Mutating a minibinder against UPF0235 protein A2Y55_01805

We start with a 69-residue minibinder that lays its first two helices against a mostly helical patch of its target, the UPF0235 protein A2Y55_01805 from Actinomycetota. Every structure and binding outcome here is computed, not measured.

The starting design: QDAIIKLFRRLSRSELRRLYRFYRRRRAYYYRRRRRKKNKGGGGEDAAAILAELDILLAILIELIRERA

The target: MKRPRTSLRLRVVPGAKRSGIVGRYGDAWKIRVVAAPEAGRANEAVLDVLAQTLDLPRRSLELTAGKASRDKVVALEGMTGEVADTMLAAAAESDR

A model of the two together, with the target as the first chain:
């Protein structure tokens, strides 16, 4: 079986008090990050939050779109979309 | 639990093991927080409900992983 590759659409809120998964936002996941809005720092923070939340090696995540936008796309290696969505939904509920 | 259980039944053994590890970690987290919140006198019921749901999910995952051995 080949390793699955999934793209996640994200809406990123920088400058938050606490990083985490907020919830669904249309066909995207809304994610808040502590990092300041400068593009490089927010991008790294988003990848860190996702890797930690999904229990994936950081190298299996890649920012594929939205380097300078709050609307980002991240590719995941080794996880299907269904599994990723299940884990993200659980993380959003837990962060209450 | 309906929809999530149907998803679990479609997953491979390796995917089920990943979810098992994920939910095990979350259970450990809420178990520790339940004890701390108990000391603060609040929030304990939320953690207890979450732990009960996690125990059900973990039991289902173990069963499915064994079935795919």
């Amino acid at each position: 079986m080949k390793r699955p590759r999934t793209s996640l659409r994200l809406r990123v809120v920088p400058g938050a008090k606490r990083s985490g998964i907020v919830g669904r936002y249309g066909d995207a996941w809304k994610i808040r990050v502590v990092a300041a809005p400068e593009a490089g720092r927010a991008n790294e923070a988003v990848l860190d939050v996702l890797a930690q939340t999904l229990d994936l090696p950081r190298r299996s995540l890649e920012l594929t779109a939205g380097k300078a936008s709050r609307d980002k796309v991240v590719a995941l290696e080794g996880m299907t979309g269904e599994v990723a969505d299940t884990m993200l939904a659980a993380a959003a509920e837990s962060d209450r | 639990q309906d929809a999530i259980i149907k998803l679990f039944r479609r997953l491979s053994r390796s995917e089920l093991r990943r979810l098992y590890r994920f939910y095990r970690r979350r259970r450990a987290y809420y178990y520790r927080r339940r004890r701390r919140k108990k000391n603060k006198g609040g929030g304990g019921e939320d953690a207890a409900a979450i732990l009960a749901e996690l125990d059900i999910l973990l039991a289902i995952l173990i069963e499915l992983i064994r079935e795919r051995a």

From the binder's first helix, Leu7 rests against target Glu82 and Arg10 forms a salt bridge with it, while Leu11, in the following loop, touches target Val83. From the second helix, Leu19 and Phe22 cover a hydrophobic strip of target Val83, Met87 and Ala90. On either side, binder Arg18 and Arg25 engage target Asp55, and binder Arg26 and Tyr30 hydrogen-bond to target Ser94. Each mutant is built on, and compared with, the current lead, our best design so far.

(1) The p.Arg26Leu mutation leaves predicted affinity about the same. Binder Arg26 hydrogen-bonds to target Ser94, whereas leucine only grazes Ala90 and Ser94. Meanwhile binder Tyr29 picks up Ser94, and binder Arg25 loses its salt bridge to target Asp55. Gains and losses may cancel, and we keep the starting design.

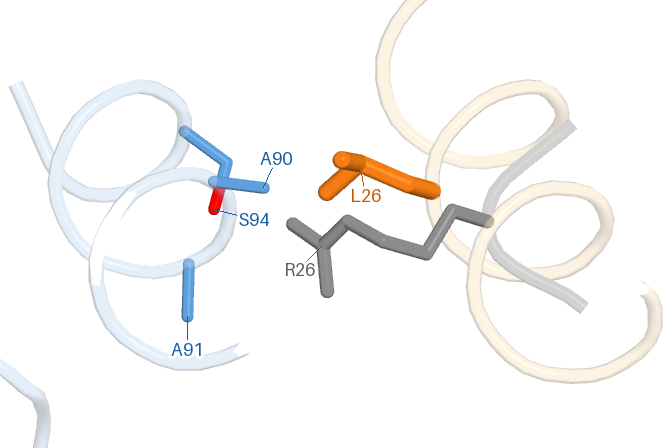
The p.Arg26Leu mutation beside target Ala90, Ala91 and Ser94, with the old side chain gray, the new one orange and target residues blue. Dashes in these pictures mark polar contacts in a single prediction; a bond that most other predictions lack is treated as absent in the text.

(2) The p.Arg21Tyr + p.Tyr23Gln variant shows poorer predicted binding. In the current lead, these second-helix residues make only glancing contact, Arg21 with target Asp55 and Tyr23 with target Thr86 and Ala90. The mutant cannot be placed reliably. Losing a positive charge near Asp55 may matter, but we cannot separate the mutations.

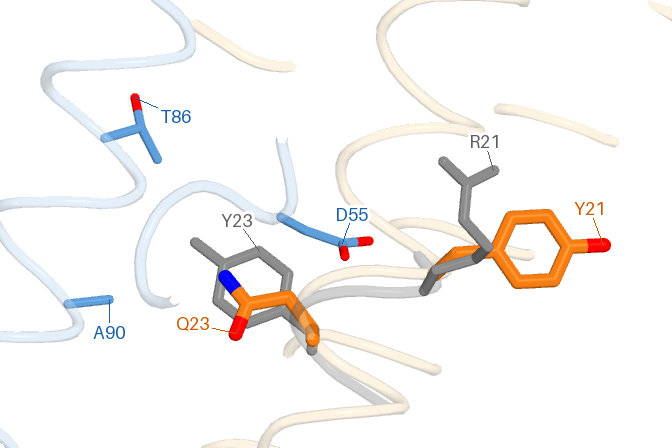
The p.Arg21Tyr + p.Tyr23Gln mutations with target Asp55, Thr86 and Ala90.

(3) For p.Lys6Ala, the prediction is essentially no effect. Neither lysine nor alanine at this first-helix position keeps contact with the target, which probably explains the indifference. The mutation is not carried forward.

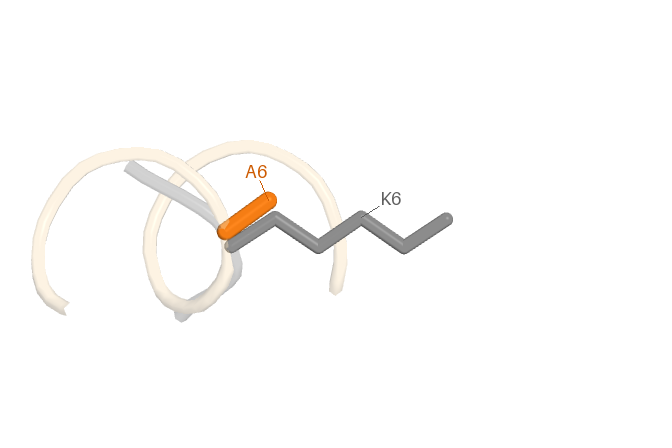
The p.Lys6Ala mutation, with no target residue near enough to draw.

(4) The p.Leu7Tyr + p.Glu15His mutations compromise predicted affinity. Binder Leu7 lies against target Glu82, and Glu15, early in the second helix, brushes target Thr80 and Val83. The mutant's placement is uncertain. A ring at either position might crowd the interface, but neither can be singled out, and we keep neither.

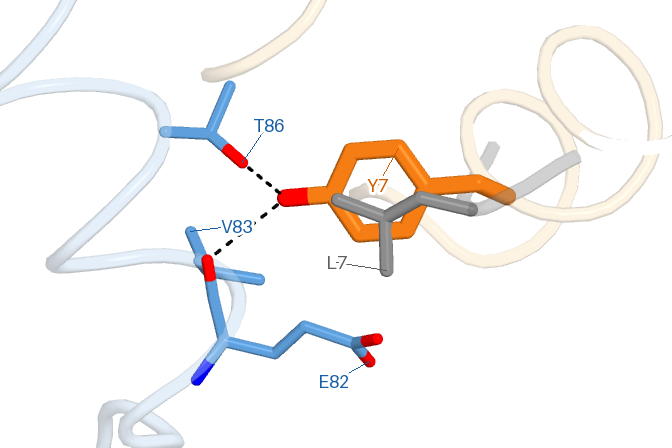
The p.Leu7Tyr mutation with target Glu82, Val83 and Thr86.

(5) The p.Phe22Met + p.Arg25Tyr variant is expected to bind less well. It replaces the binder's ring over target Met87 and Ala90 with a flexible chain, and removes the charge that pairs with target Asp55. Either loss could be costly, though without a dependable model of the complex that remains an inference. The current lead stands.

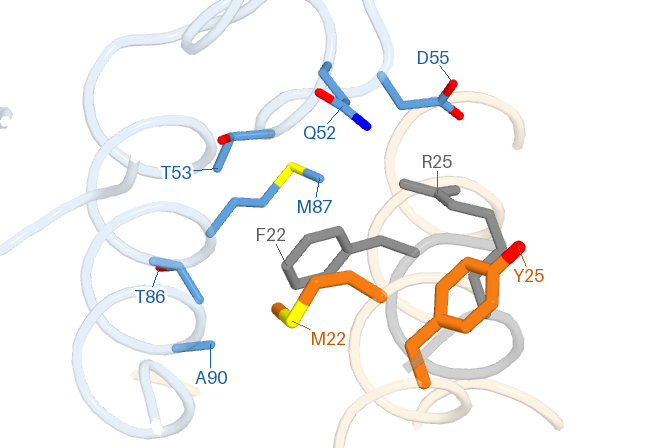
The p.Phe22Met + p.Arg25Tyr mutations with target Gln52, Thr53, Asp55, Thr86, Met87 and Ala90.

(6) Against this target, p.Glu15Tyr is computed to be unfavorable. Binder Glu15 only skims target Thr80 and Val83, and the mutant finds no convincing placement, so contacts do not explain the result. Both mutants with a ring here fare worse, perhaps through bulk or lost charge. Glu15 stays.

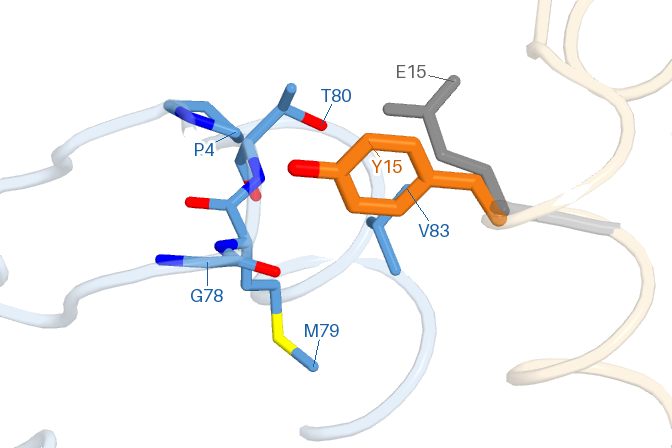
The p.Glu15Tyr variant laid onto the earlier design's pose, with target Pro4, Gly78, Met79, Thr80 and Val83.

(7) The p.Leu7Glu + p.Arg25Lys mutations lower modelled affinity. Binder Leu7 sits against target Glu82, so glutamate could bring like charges together. Lysine keeps the charge that binder Arg25 offers target Asp55, but has less reach and fewer hydrogen-bond donors. The complex is too uncertain to say which matters, and both are dropped.

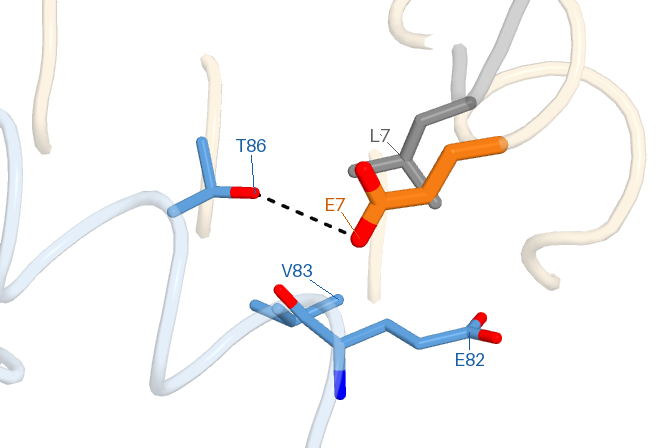
The p.Leu7Glu mutation with target Glu82, Val83 and Thr86.

(8) The p.Leu19Phe variant shows better predicted binding. Leucine at this second-helix position touches target Val83 and Met87; phenylalanine keeps both and reaches Thr86, plausibly because its broad ring covers the hydrophobic strip more fully. Nearby, binder Leu7 gains contact with Thr86 and binder Arg18 with Met87, while binder Leu11 lets go of Val83. This mutant becomes the current lead.

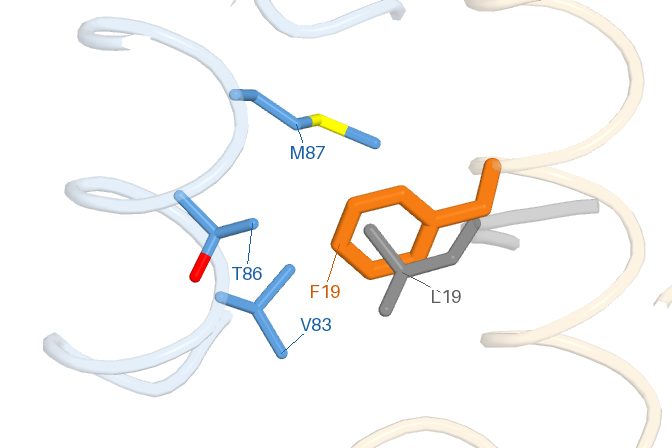
The p.Leu19Phe mutation with target Val83, Thr86 and Met87.

(9) For p.Arg25Met + p.Lys37Leu, the prediction is unfavorable. In the current lead, binder Arg25 now hydrogen-bonds to the backbone of target Gln52 and Thr53. Methionine cannot donate such bonds and makes no lasting contact. Binder position 37, farther along the second helix, has no steady partner before or after, so position 25 is the likelier cause, though it is not isolated. We keep neither.

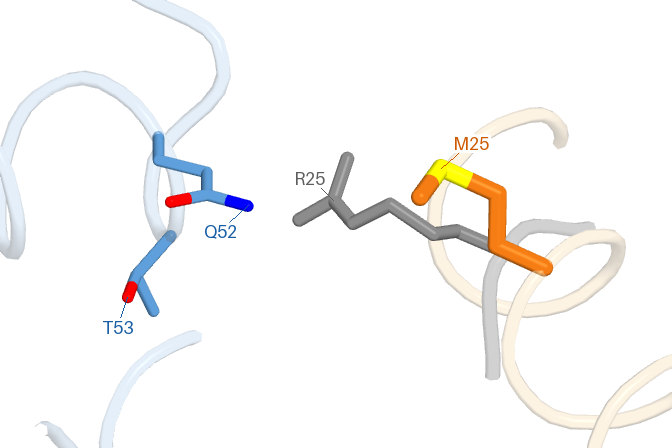
The p.Arg25Met mutation with target Gln52 and Thr53.

(10) The p.Ile4Leu + p.Phe22Tyr mutations severely compromise predicted affinity. Ile4, in the binder's first helix, leans on target Thr86, and binder Phe22 nestles against target Met87, Ala90 and Ala91. No reliable arrangement emerges for the mutant. Burying a hydroxyl among those nonpolar side chains could be expensive, although reshaping position 4 may contribute. The current lead is unchanged.

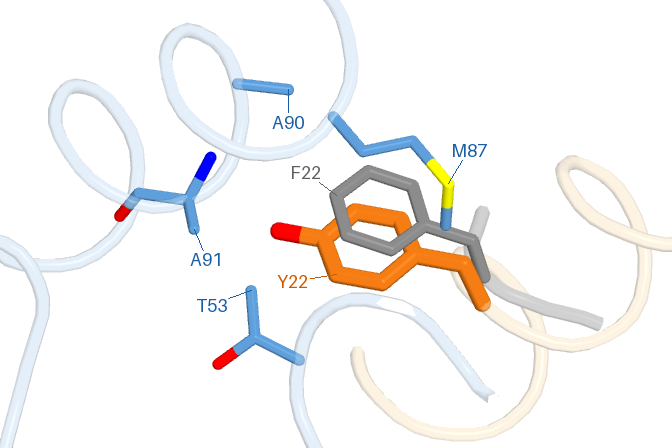
The p.Phe22Tyr mutation with target Thr53, Met87, Ala90 and Ala91.

(11) The p.Tyr30Leu variant shows roughly unchanged binding in the model. Binder Tyr30 presses against target Ser94 and hydrogen-bonds to its backbone, while leucine hardly reaches it. That suggests these contacts at the edge of the site contribute little. With nothing gained, Tyr30 stays.

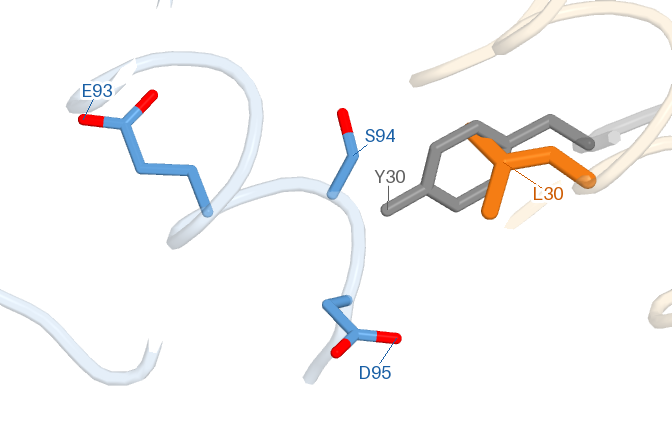
The p.Tyr30Leu mutation with target Glu93, Ser94 and Asp95.

(12) Against the target, p.Arg25His is predicted to be unfavorable. Binder Arg25's hydrogen bonds to the backbone of target Gln52 and Thr53 disappear, and histidine finds no stable substitute. It is probably too short, and it is mostly uncharged. This time the loss belongs to position 25 alone, and we keep arginine.

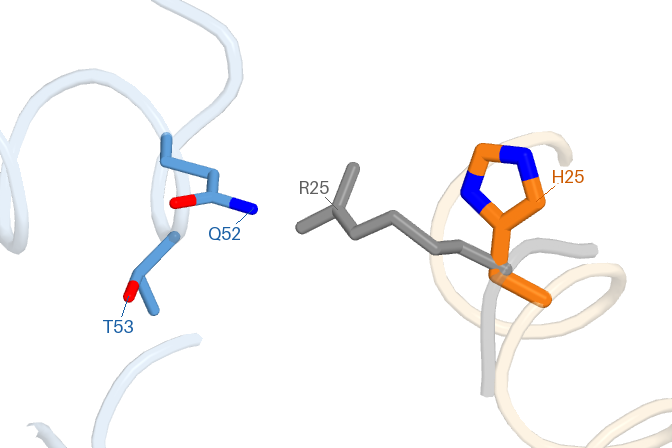
The p.Arg25His mutation with target Gln52 and Thr53.

(13) The p.Arg25Trp mutation weakens computed affinity. We cannot say with confidence where this mutant sits, but a large ring seems no replacement for arginine's long, charged reach toward the backbone carbonyls of target Gln52 and Thr53. That reading fits the tyrosine, methionine and histidine mutants, and the shorter lysine too. Arg25 remains.

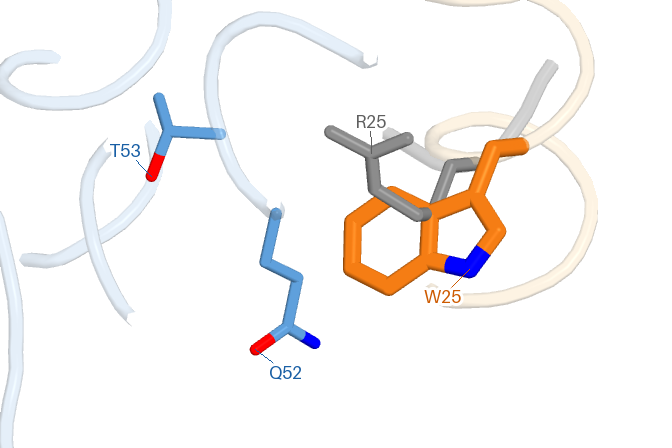
The p.Arg25Trp mutation with target Gln52 and Thr53.

(14) For p.Arg26Lys, the prediction is favorable. In the current lead, binder Arg26 merely brushes target Ala91 and Ser94, whereas lysine hydrogen-bonds to the backbone of target Ala90. A smaller side chain may fit more comfortably against this part of the target helix. Lys26 joins Phe19 in the current lead.

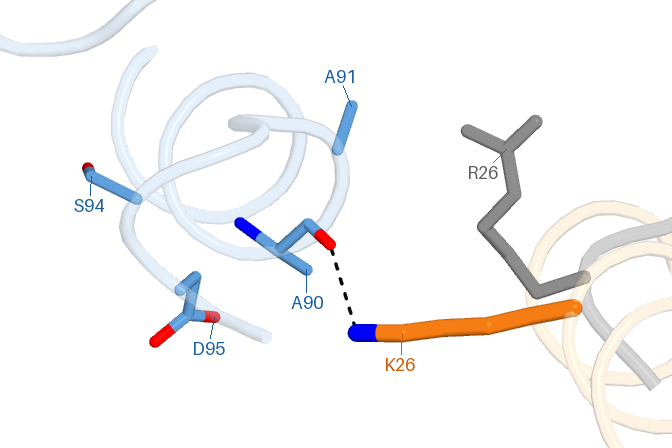
The p.Arg26Lys mutation with target Ala90, Ala91, Ser94 and Asp95.

(15) The p.Lys26Leu + p.Tyr29Lys mutations boost predicted affinity. Binder position 26 trades its hydrogen bond for packing against target Ala90 and Ser94. One turn along, where Tyr29 has no steady partner, Lys29 lies against Ser94, hydrogen-bonds to it and forms a salt bridge with target Asp95. Binder Arg25 regains backbone bonds to target Gln52 and Thr53, missing in the Lys26 design; binder Arg33 bonds to the Ser94 backbone; and binder Phe22 loses target Ala91. Leu26 alone was neutral earlier, which hints at Lys29 or the pairing, but that was on a different background. Both mutations are carried forward.

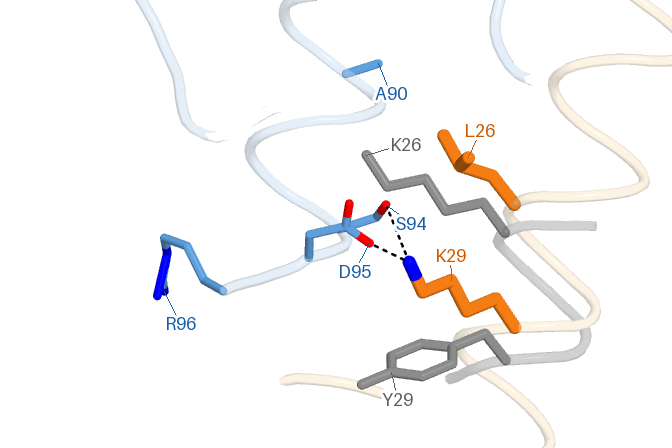
The p.Lys26Leu + p.Tyr29Lys mutations with target Ala90, Ser94, Asp95 and Arg96.

(16) The p.Phe22Glu variant shows far poorer predicted binding. Binder Phe22 covers target Met87 and Ala90, and with glutamate there no trustworthy complex emerges. Putting a charge on this nonpolar surface probably costs both packing and hydration. The methionine and tyrosine mutants, though each had a second change, also fit a preference for a plain hydrophobic ring. We keep Phe22.

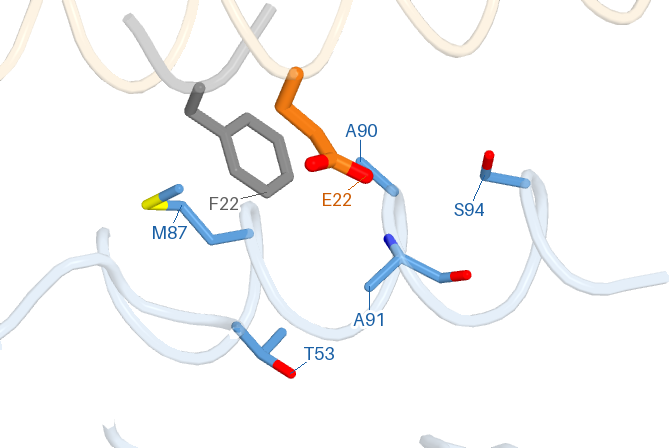
The p.Phe22Glu mutation with target Thr53, Met87, Ala90, Ala91 and Ser94.

So the best design is mutant 15, which differs from the start by p.Leu19Phe + p.Arg26Leu + p.Tyr29Lys. Its predicted binding is far better than the starting design's, and its interface is modelled with confidence.

The final design: QDAIIKLFRRLSRSELRRFYRFYRRLRAKYYRRRRRKKNKGGGGEDAAAILAELDILLAILIELIRERA

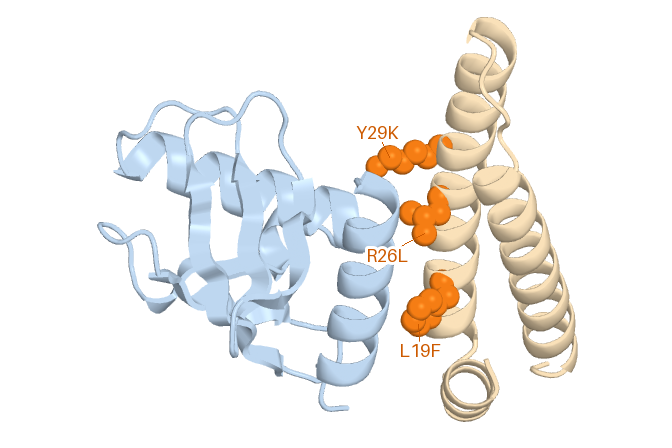
The whole final complex, with the target pale blue, the binder pale orange and side chains that differ from the start as orange spheres.

What, then, does this target want? The predictions favor a nonpolar, aromatic center, with binder Phe19 and Phe22 over target Val83, Thr86, Met87 and Ala90. Beside it, binder Ile4 and Leu7 rest on target Thr86, and binder Leu26, paired with Lys29, extends the packing toward target Ser94.

Around that center they favor long, positive side chains. Binder Arg25, reaching the backbone of target Gln52 and Thr53, has the strongest support. Binder Arg10, Arg21 and Lys29 pair with target Glu82, Asp55 and Asp95 respectively, although none is tested alone. Binder positions 6 and 30 tolerate the substitutions tried.

The predictions argue against polar or charged groups at binder position 22, against replacing Arg25 and against tyrosine at position 15. More tentatively, since those mutations came in pairs, they discourage a bulky or acidic residue at position 7.